# Minibinder variants against a putative PIN family toxin

The target is a putative toxin-antitoxin system toxin component of the PIN family, from Bacteroidota.

Target sequence: MNPKKIILDTNLWISFLISEKFNQIDRLIENKEIIIVFSEELIEEFIDVVNRPKLKKYFSKKDIERVLECLDEFALLVEVKSNVKICRDKKDNFLLNLSIDSEADFLLTGDKDLLVLEKIKSTKIVTFSHFITSLA

Starting binder: QSESERYAERLRKLIRELIESGDYGEISEEDLEEVIELLKALLNSPERNPRDIMAAVIFLIPYGEETAEQ

Structure prediction before any mutation:
């Protein structure tokens, strides 16, 4: 049992929710073909957001712990320590550094600035469609 | 069929509609509360699909960023 470590660009999560492609991701996880990599920094941002005045009243510490427990069961949580600055966009560099530190197999994105690199270390940078085709 | 599946379907539909509208500043408090209540219902469900929890997390993060900047 050796699932591929996959990083999803945030925009792909939106596409994932809007389209029927969700079943493909859910099935891949269920079949142990992939595991999703999540950054600890994203989790810290979530915690920060839910503690802001507009949201704080909706979330107890227990609610937050349950979210974290669910994500830990579902995803591989990785702290980003690398700091390469290949791209102009800080969000793109964050994804590259997450790829390095997680040793991800694939970074899935539609961003041409990332795709043009083709890879970073052992991580292949591909579209979702290319990834799905590669599993066939 | 299941109560968990109904909550998940409602959550996915609501998030999709809110994201497609394109402006987090236009999100009504009522819609935000519904997203959060559906998230909590799923957190308490033993049959929850983690994908729906992640979707809500991903939705809420940009919401906080937009309210801080805009």
């Amino acid at each position: 049992m050796n699932p591929k470590k996959i990083i999803l660009d945030t925009n792909l999560w939106i596409s994932f929710l809007i389209s029927e492609k969700f079943n493909q991701i859910d099935r891949l996880i269920e079949n142990k073909e992939i595991i999703i990599v999540f950054s600890e920094e994203l989790i810290e941002e979530f915690i920060d957001v839910v503690n802001r005045p507009k949201l704080k009243k909706y979330f107890s510490k227990k609610d937050i712990e349950r979210v974290l427990e669910c994500l830990d069961e579902f995803a591989l949580l990785v702290e980003v320590k690398s700091n390469v600055k290949i791209c102009r966009d800080k969000k793109d560099n964050f994804l590259l550094n997450l790829s390095i530190d997680s040793e991800a197999d694939f970074l899935l994105t539609g961003d041409k600035d990332l795709l043009v690199l083709e890879k970073i270390k052992s991580t292949k940078i591909v579209t979702f469609s290319h990834f799905i085709t590669s599993l066939a | 069929q299941s109560e968990s599946e109904r909550y998940a379907e409602r959550l996915r539909k609501l998030i999709r509609e809110l994201i497609e509208s394109g402006d987090y500043g236009e999100i009504s408090e009522e819609d935000l509360e519904e997203v959060i209540e559906l998230l909590k219902a799923l957190l308490n469900s033993p049959e929850r699909n983690p994908r729906d929890i992640m979707a809500a997390v991903i939705f809420l993060i940009p919401y906080g960023e937009e309210t801080a900047e805009q």

All structures here are predictions, and every binding outcome is computed from them rather than measured.

## Helix 3 and its neighbors

The first variant is R16→Y + V57→Y, and its computed binding goes down sharply. Y16 in binder helix 1 still rests on target I18, and Y57 in helix 3 still meets target F46. However, binder I61 loses target L42 and F46, which suggests that the bulkier tyrosine at 57 disturbs nearby packing. The starting design remains the parent.

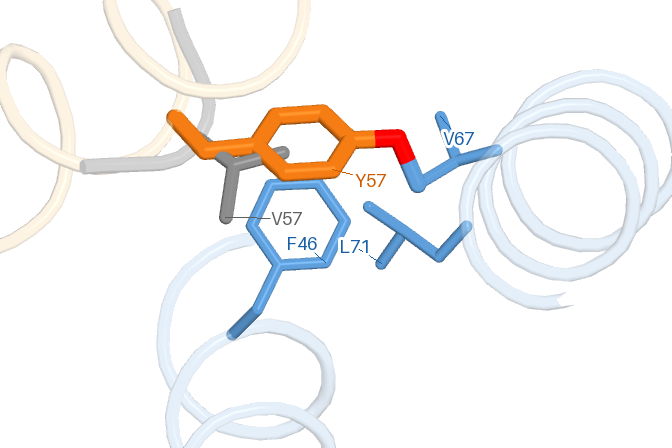
V57→Y beside target F46, V67 and L71, with the old side chain in gray, the new one in orange and target residues in blue. The close-ups each come from a single predicted structure, whose polar contacts are dashed; the text goes by what most predictions agree on, which may be fewer bonds.

A55→L + I58→G is predicted to bind more tightly and becomes the parent. Both sites are in helix 3. Leucine keeps alanine's contact with target L17, while glycine gives up isoleucine's packing against target W13 and F38 and only grazes W13. Binder A68 also reaches target R52. These contacts do not readily explain the gain, and neither replacement can take the credit alone.

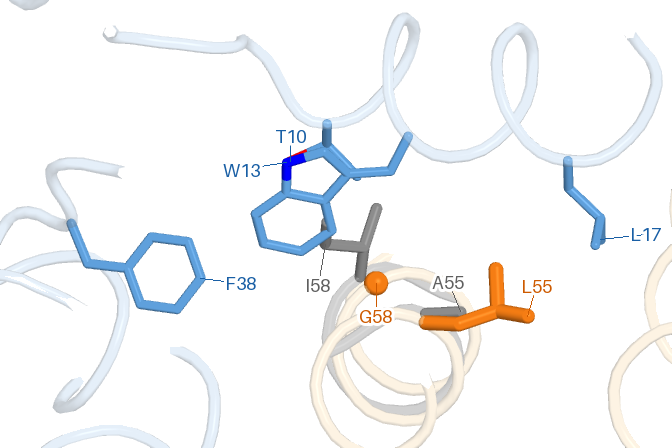
I58→G and A55→L with target T10, W13, L17 and F38.

With R48→A + I53→F, predicted binding is weaker, so the parent stays. Alanine loses the contact that arginine makes from the binder's loop to target C70. In helix 3, F53 extends from target C70 to V67, L71 and F74 as well. Either the loop contact is missed or the ring is an awkward fit despite its wider reach.

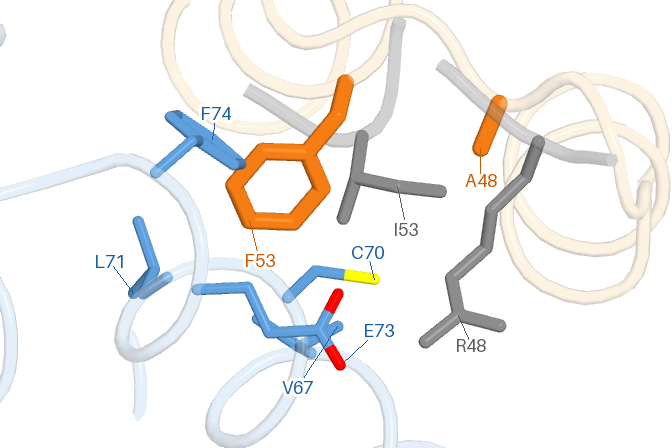
I53→F and R48→A with target V67, C70, L71, E73 and F74.

R51→Q + I61→V is expected to hurt and is not kept. Binder R51, early in helix 3, lies against target F22 and F74 and forms a salt bridge with target D26. Glutamine keeps F22 and adds target I29, but loses F74 and offers D26 only a neutral hydrogen bond. The shorter V61 retains target E45 and F46 but lets go of L42. Losing the charge pair is one plausible cost.

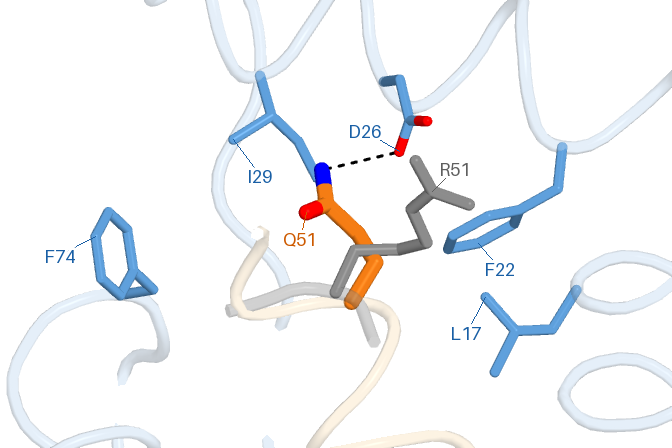
R51→Q among target L17, F22, D26, I29 and F74.

R12→Y + E65→M is predicted to be tolerated, with no clear gain, and the parent is unchanged. Binder position 12 only brushes target L17 with either side chain. Methionine at 65 removes a negative charge near target E45 and packs against target V49. That looks favorable chemically, yet the pair brings no computed benefit.

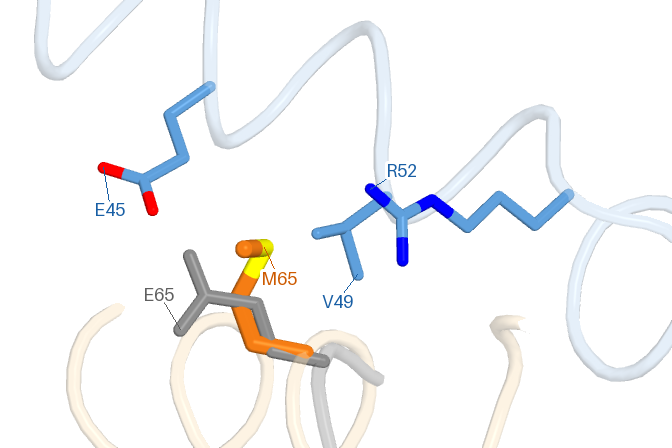
E65→M near target E45, V49 and R52.

## Helix 2 and the adjoining contacts

E29→N + L39→D is predicted to be severely damaging and is dropped. The variant cannot be placed on the target with confidence, so its contacts are unknown. In the parent's helix 2, E29 forms a salt bridge with target K57 and a hydrogen bond with target Y58, while L39 packs against target F59. Asparagine cannot supply that charge, and aspartate beside an aromatic ring would probably be costly to bury.

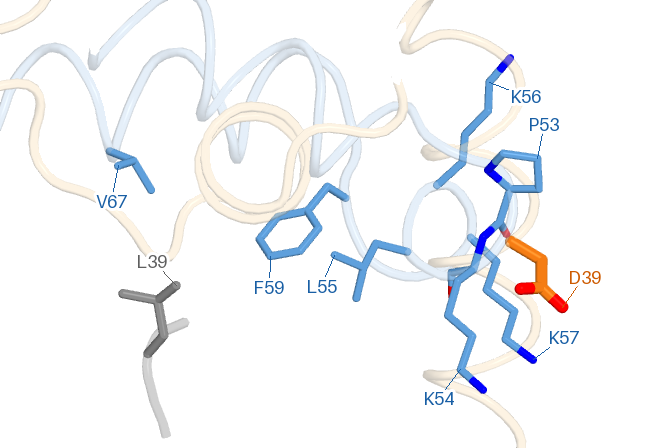
L39→D, with the variant laid onto the parent's pose, near target P53 through K57, F59 and V67.

Computed binding goes down for K40→R + R51→Q, and the parent stands. Arginine at 40 preserves lysine's hydrogen bond to the target Y58 backbone and its salt bridge with target D63, though it no longer packs against D63. Q51 touches target D26 and I29 but loses the salt bridge and target F22 and F74. Binder E33 also loses its hydrogen bond to target Y58. This second decline with Q51 points toward arginine at that site, without isolating it.

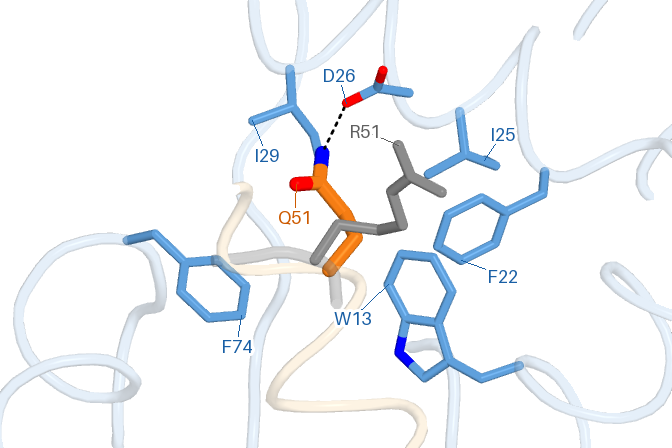
R51→Q with target W13, F22, I25, D26, I29 and F74.

L32→W + I36→V is predicted to bind far more weakly and is set aside. Binder L32 fits against target L55 and Y58, whereas the larger tryptophan makes only glancing contact with L55. V36 keeps isoleucine's partners, target Y58 and F59, but binder Y63 loses target L55. The shape of these helix 2 side chains seems to matter more than hydrophobicity alone.

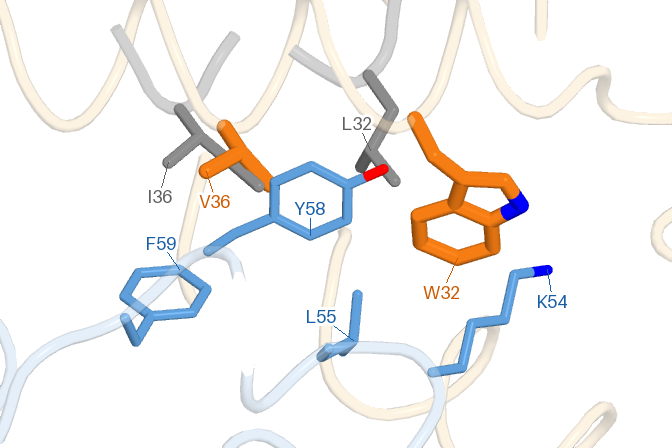
I36→V and L32→W against target K54, L55, Y58 and F59.

For R48→K + L60→V, predicted binding is much weaker, so neither replacement is carried forward. K48 keeps target C70 and adds F74, and V60 in helix 3 adds target F46 and V49 to leucine's contact with F59. Elsewhere, binder helix 1 gains contacts with target I14 and I18, while binder L39, L43 and A68 lose target F59, R66 and R52, respectively. The binder may be settling differently, at the expense of helix 2.

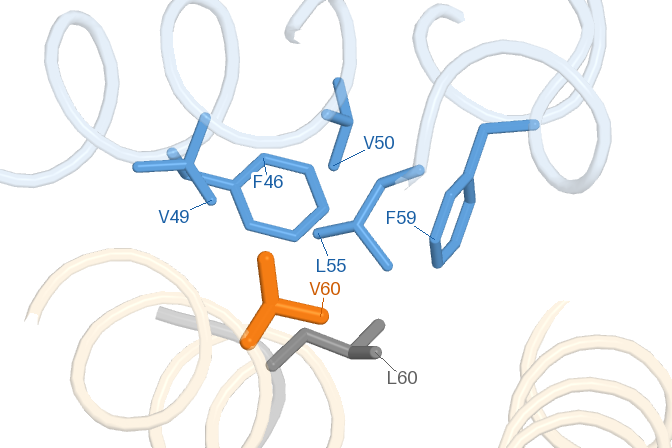
L60→V with target F46, V49, V50, L55 and F59.

L43→F + R51→K is expected to hurt, which leaves the parent in place. Phenylalanine in helix 2 keeps target V67 but loses leucine's contact with target R66. Lysine preserves target F22 and the salt bridge with D26, but loses F74. Binder L39 and I61 also come away from target F59 and L42. Arginine's length and flat charged tip may matter at 51, though F43 could equally be responsible.

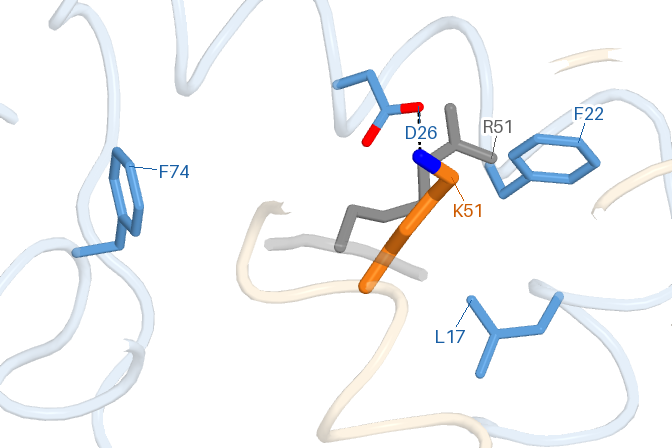
R51→K with target L17, F22, D26 and F74.

## Both ends of helix 3

I61→V + P62→E is predicted to be advantageous and becomes the parent. This time V61 keeps all of isoleucine's partners, target L42, E45 and F46. Proline at 62 has no consistent contact, whereas glutamate lies against target I14 and forms a salt bridge with target K91. Binder E65 also pairs with K91, and binder L39 and L55 gain target V67 and I14. The new charge pairing is a plausible source of the gain, but E62 is never tested alone.

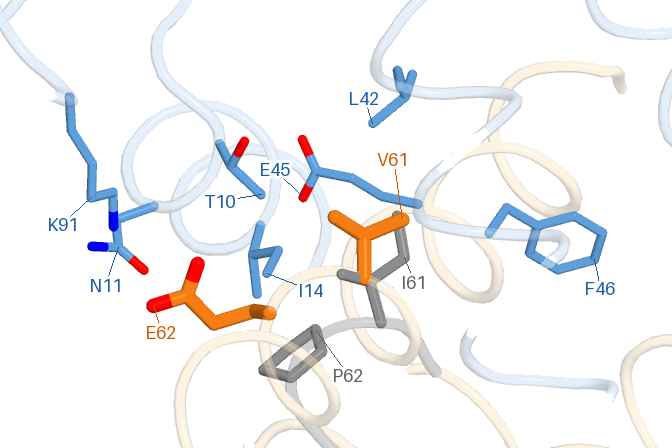
I61→V and P62→E with target T10, N11, I14, L42, E45, F46 and K91.

Computed binding goes up with R48→F + M54→F, and this variant is the new parent. R48 has no stable contact at this stage, while F48 settles on target C70. F54 gives up methionine's packing and backbone hydrogen bond with target W13, keeps target F38, L71 and F74, and reaches I36 and A75. A broad ring probably suits this hydrophobic pocket. Nearby, binder N49 gains a hydrogen bond to target D26, and binder R51 gains one to the target L17 backbone.

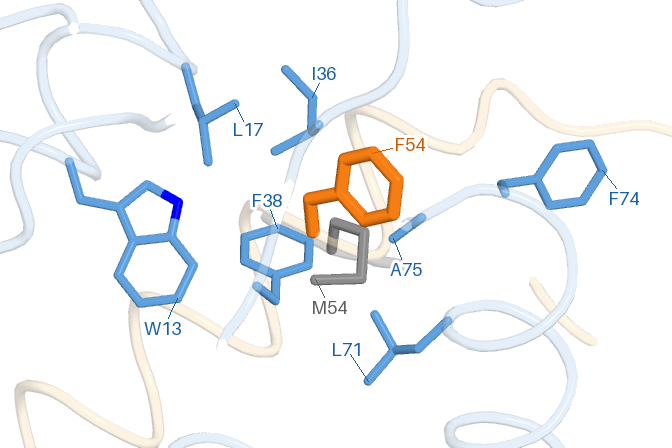
M54→F among target W13, L17, I36, F38, L71, F74 and A75.

## Across the face of helices 2 and 3

E33→H + E65→K leaves predicted binding about the same and is not adopted. Histidine in helix 2 rests on target Y58, as glutamate does. Reversing the charge at 65 trades a salt bridge with target K91 for one with target E45. With both an acid and a base within reach, the exchange may simply balance out.

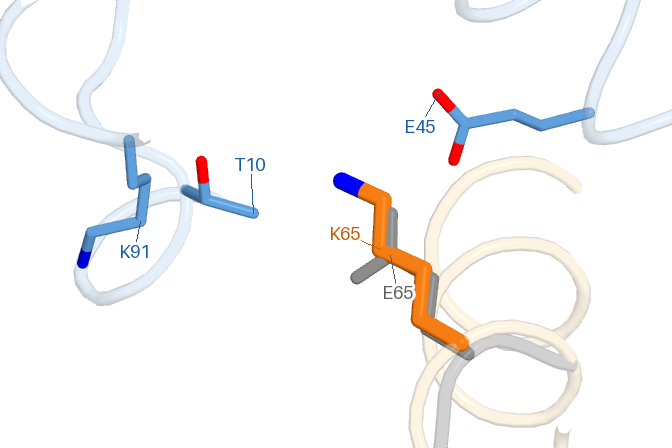
E65→K with target T10, E45 and K91.

N44→Y + G58→Y is predicted to be tolerated but no better, so the parent holds. Binder N44 hydrogen-bonds to target R66, whereas tyrosine packs on R66 and bonds to target D63. Binder Y58 fills the space beside glycine, meeting target T10, W13, F38 and L42. Meanwhile, binder L39, L60 and E62 lose target V67, F59 and I14, which may offset the added packing. Position 58 apparently need not be small.

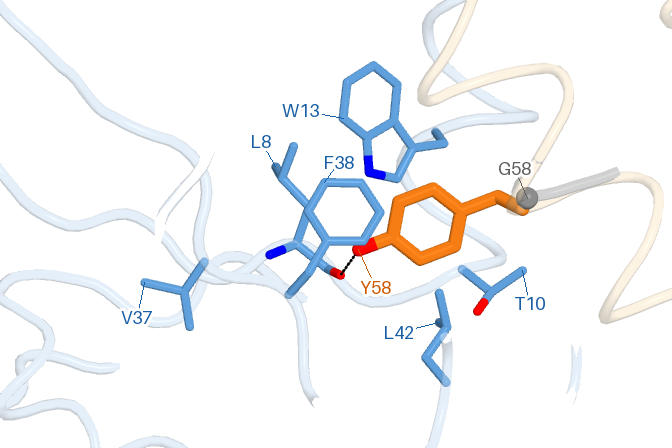
G58→Y with target L8, T10, W13, V37, F38 and L42.

Computed binding hardly moves with R16→K + L55→A, and the parent is retained. Lysine still packs on target I18 but loses arginine's hydrogen bond to its backbone. Alanine keeps target L17 while giving up I14 and I18. Binder R12 and I15 move against target I18, perhaps compensating. Leucine at 55 does not appear essential in this setting.

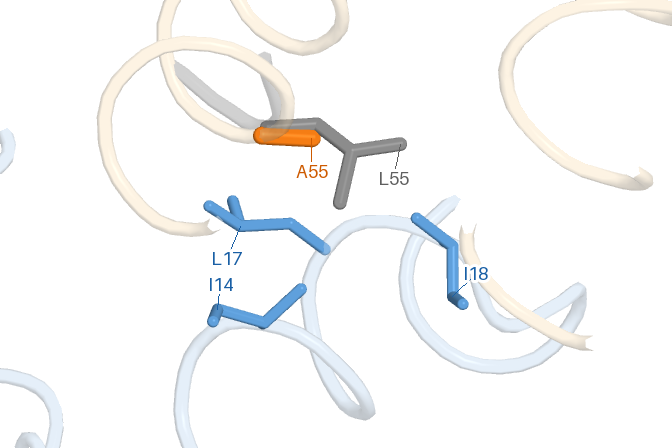
L55→A beside target I14, L17 and I18.

E33→I + E65→P is predicted to bind more weakly and is not kept. I33 adds target L55 to the contact with target Y58, while P65 loses the salt bridge with target K91 and only skims V49. Binder E29 switches from target K57 and Y58 to K54. Since lysine at 65 also gives up K91 without a computed penalty, the displaced E29 or proline's constraint on the backbone is a likelier cause.

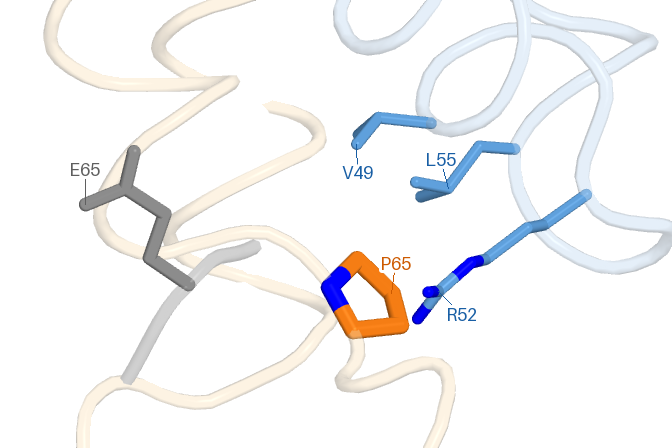
E65→P, with the parent binder laid onto the variant's pose, near target V49, R52 and L55.

## The overall best design

The best design carries R48→F + M54→F + A55→L + I58→G + I61→V + P62→E. It is predicted to bind far more tightly than the starting binder, with a confidently modelled interface.

Final binder: QSESERYAERLRKLIRELIESGDYGEISEEDLEEVIELLKALLNSPEFNPRDIFLAVGFLVEYGEETAEQ

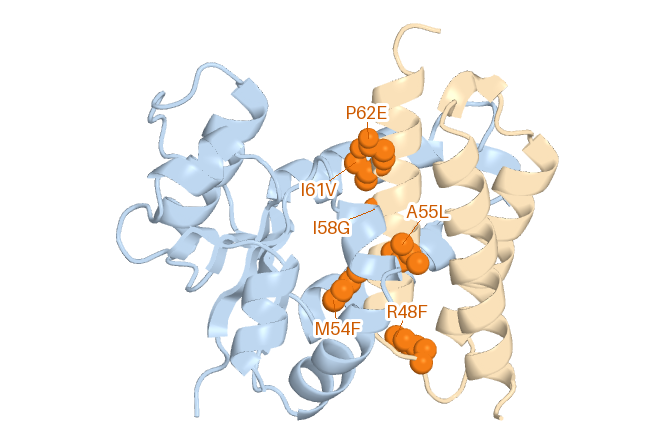
The whole final complex, with the target in pale blue, the binder in pale orange and side chains that differ from the start as orange spheres.

## What this target wants from a binder

The predictions favor a hydrophobic face shared by helices 2 and 3, although paired replacements leave each single preference an inference. On helix 2, aliphatic L32, I36, L39 and L43 cover target L55, Y58, F59 and V67. On helix 3, medium-sized V57, L60 and V61 fit around target F46 and F59. Aromatic rings are favored together at binder 48 and 54, against target C70 and the pocket around target F38 and L71.

Around this core, the models favor complementary charges: binder E29 toward target K57, K40 toward target D63, R51 toward target D26, and an acid at 62 near target K91. Binder positions 55 and 58 appear flexible in size, and 65 accepts methionine or either charge.

The predictions argue against a charge at binder 39, giving up R51, shortening L60, and proline at 65. Large rings at binder 32, 43, 53 and 57 also appear only in variants with weaker computed binding. Extra contacts at one site are a poor guide unless the rest of the interface stays seated.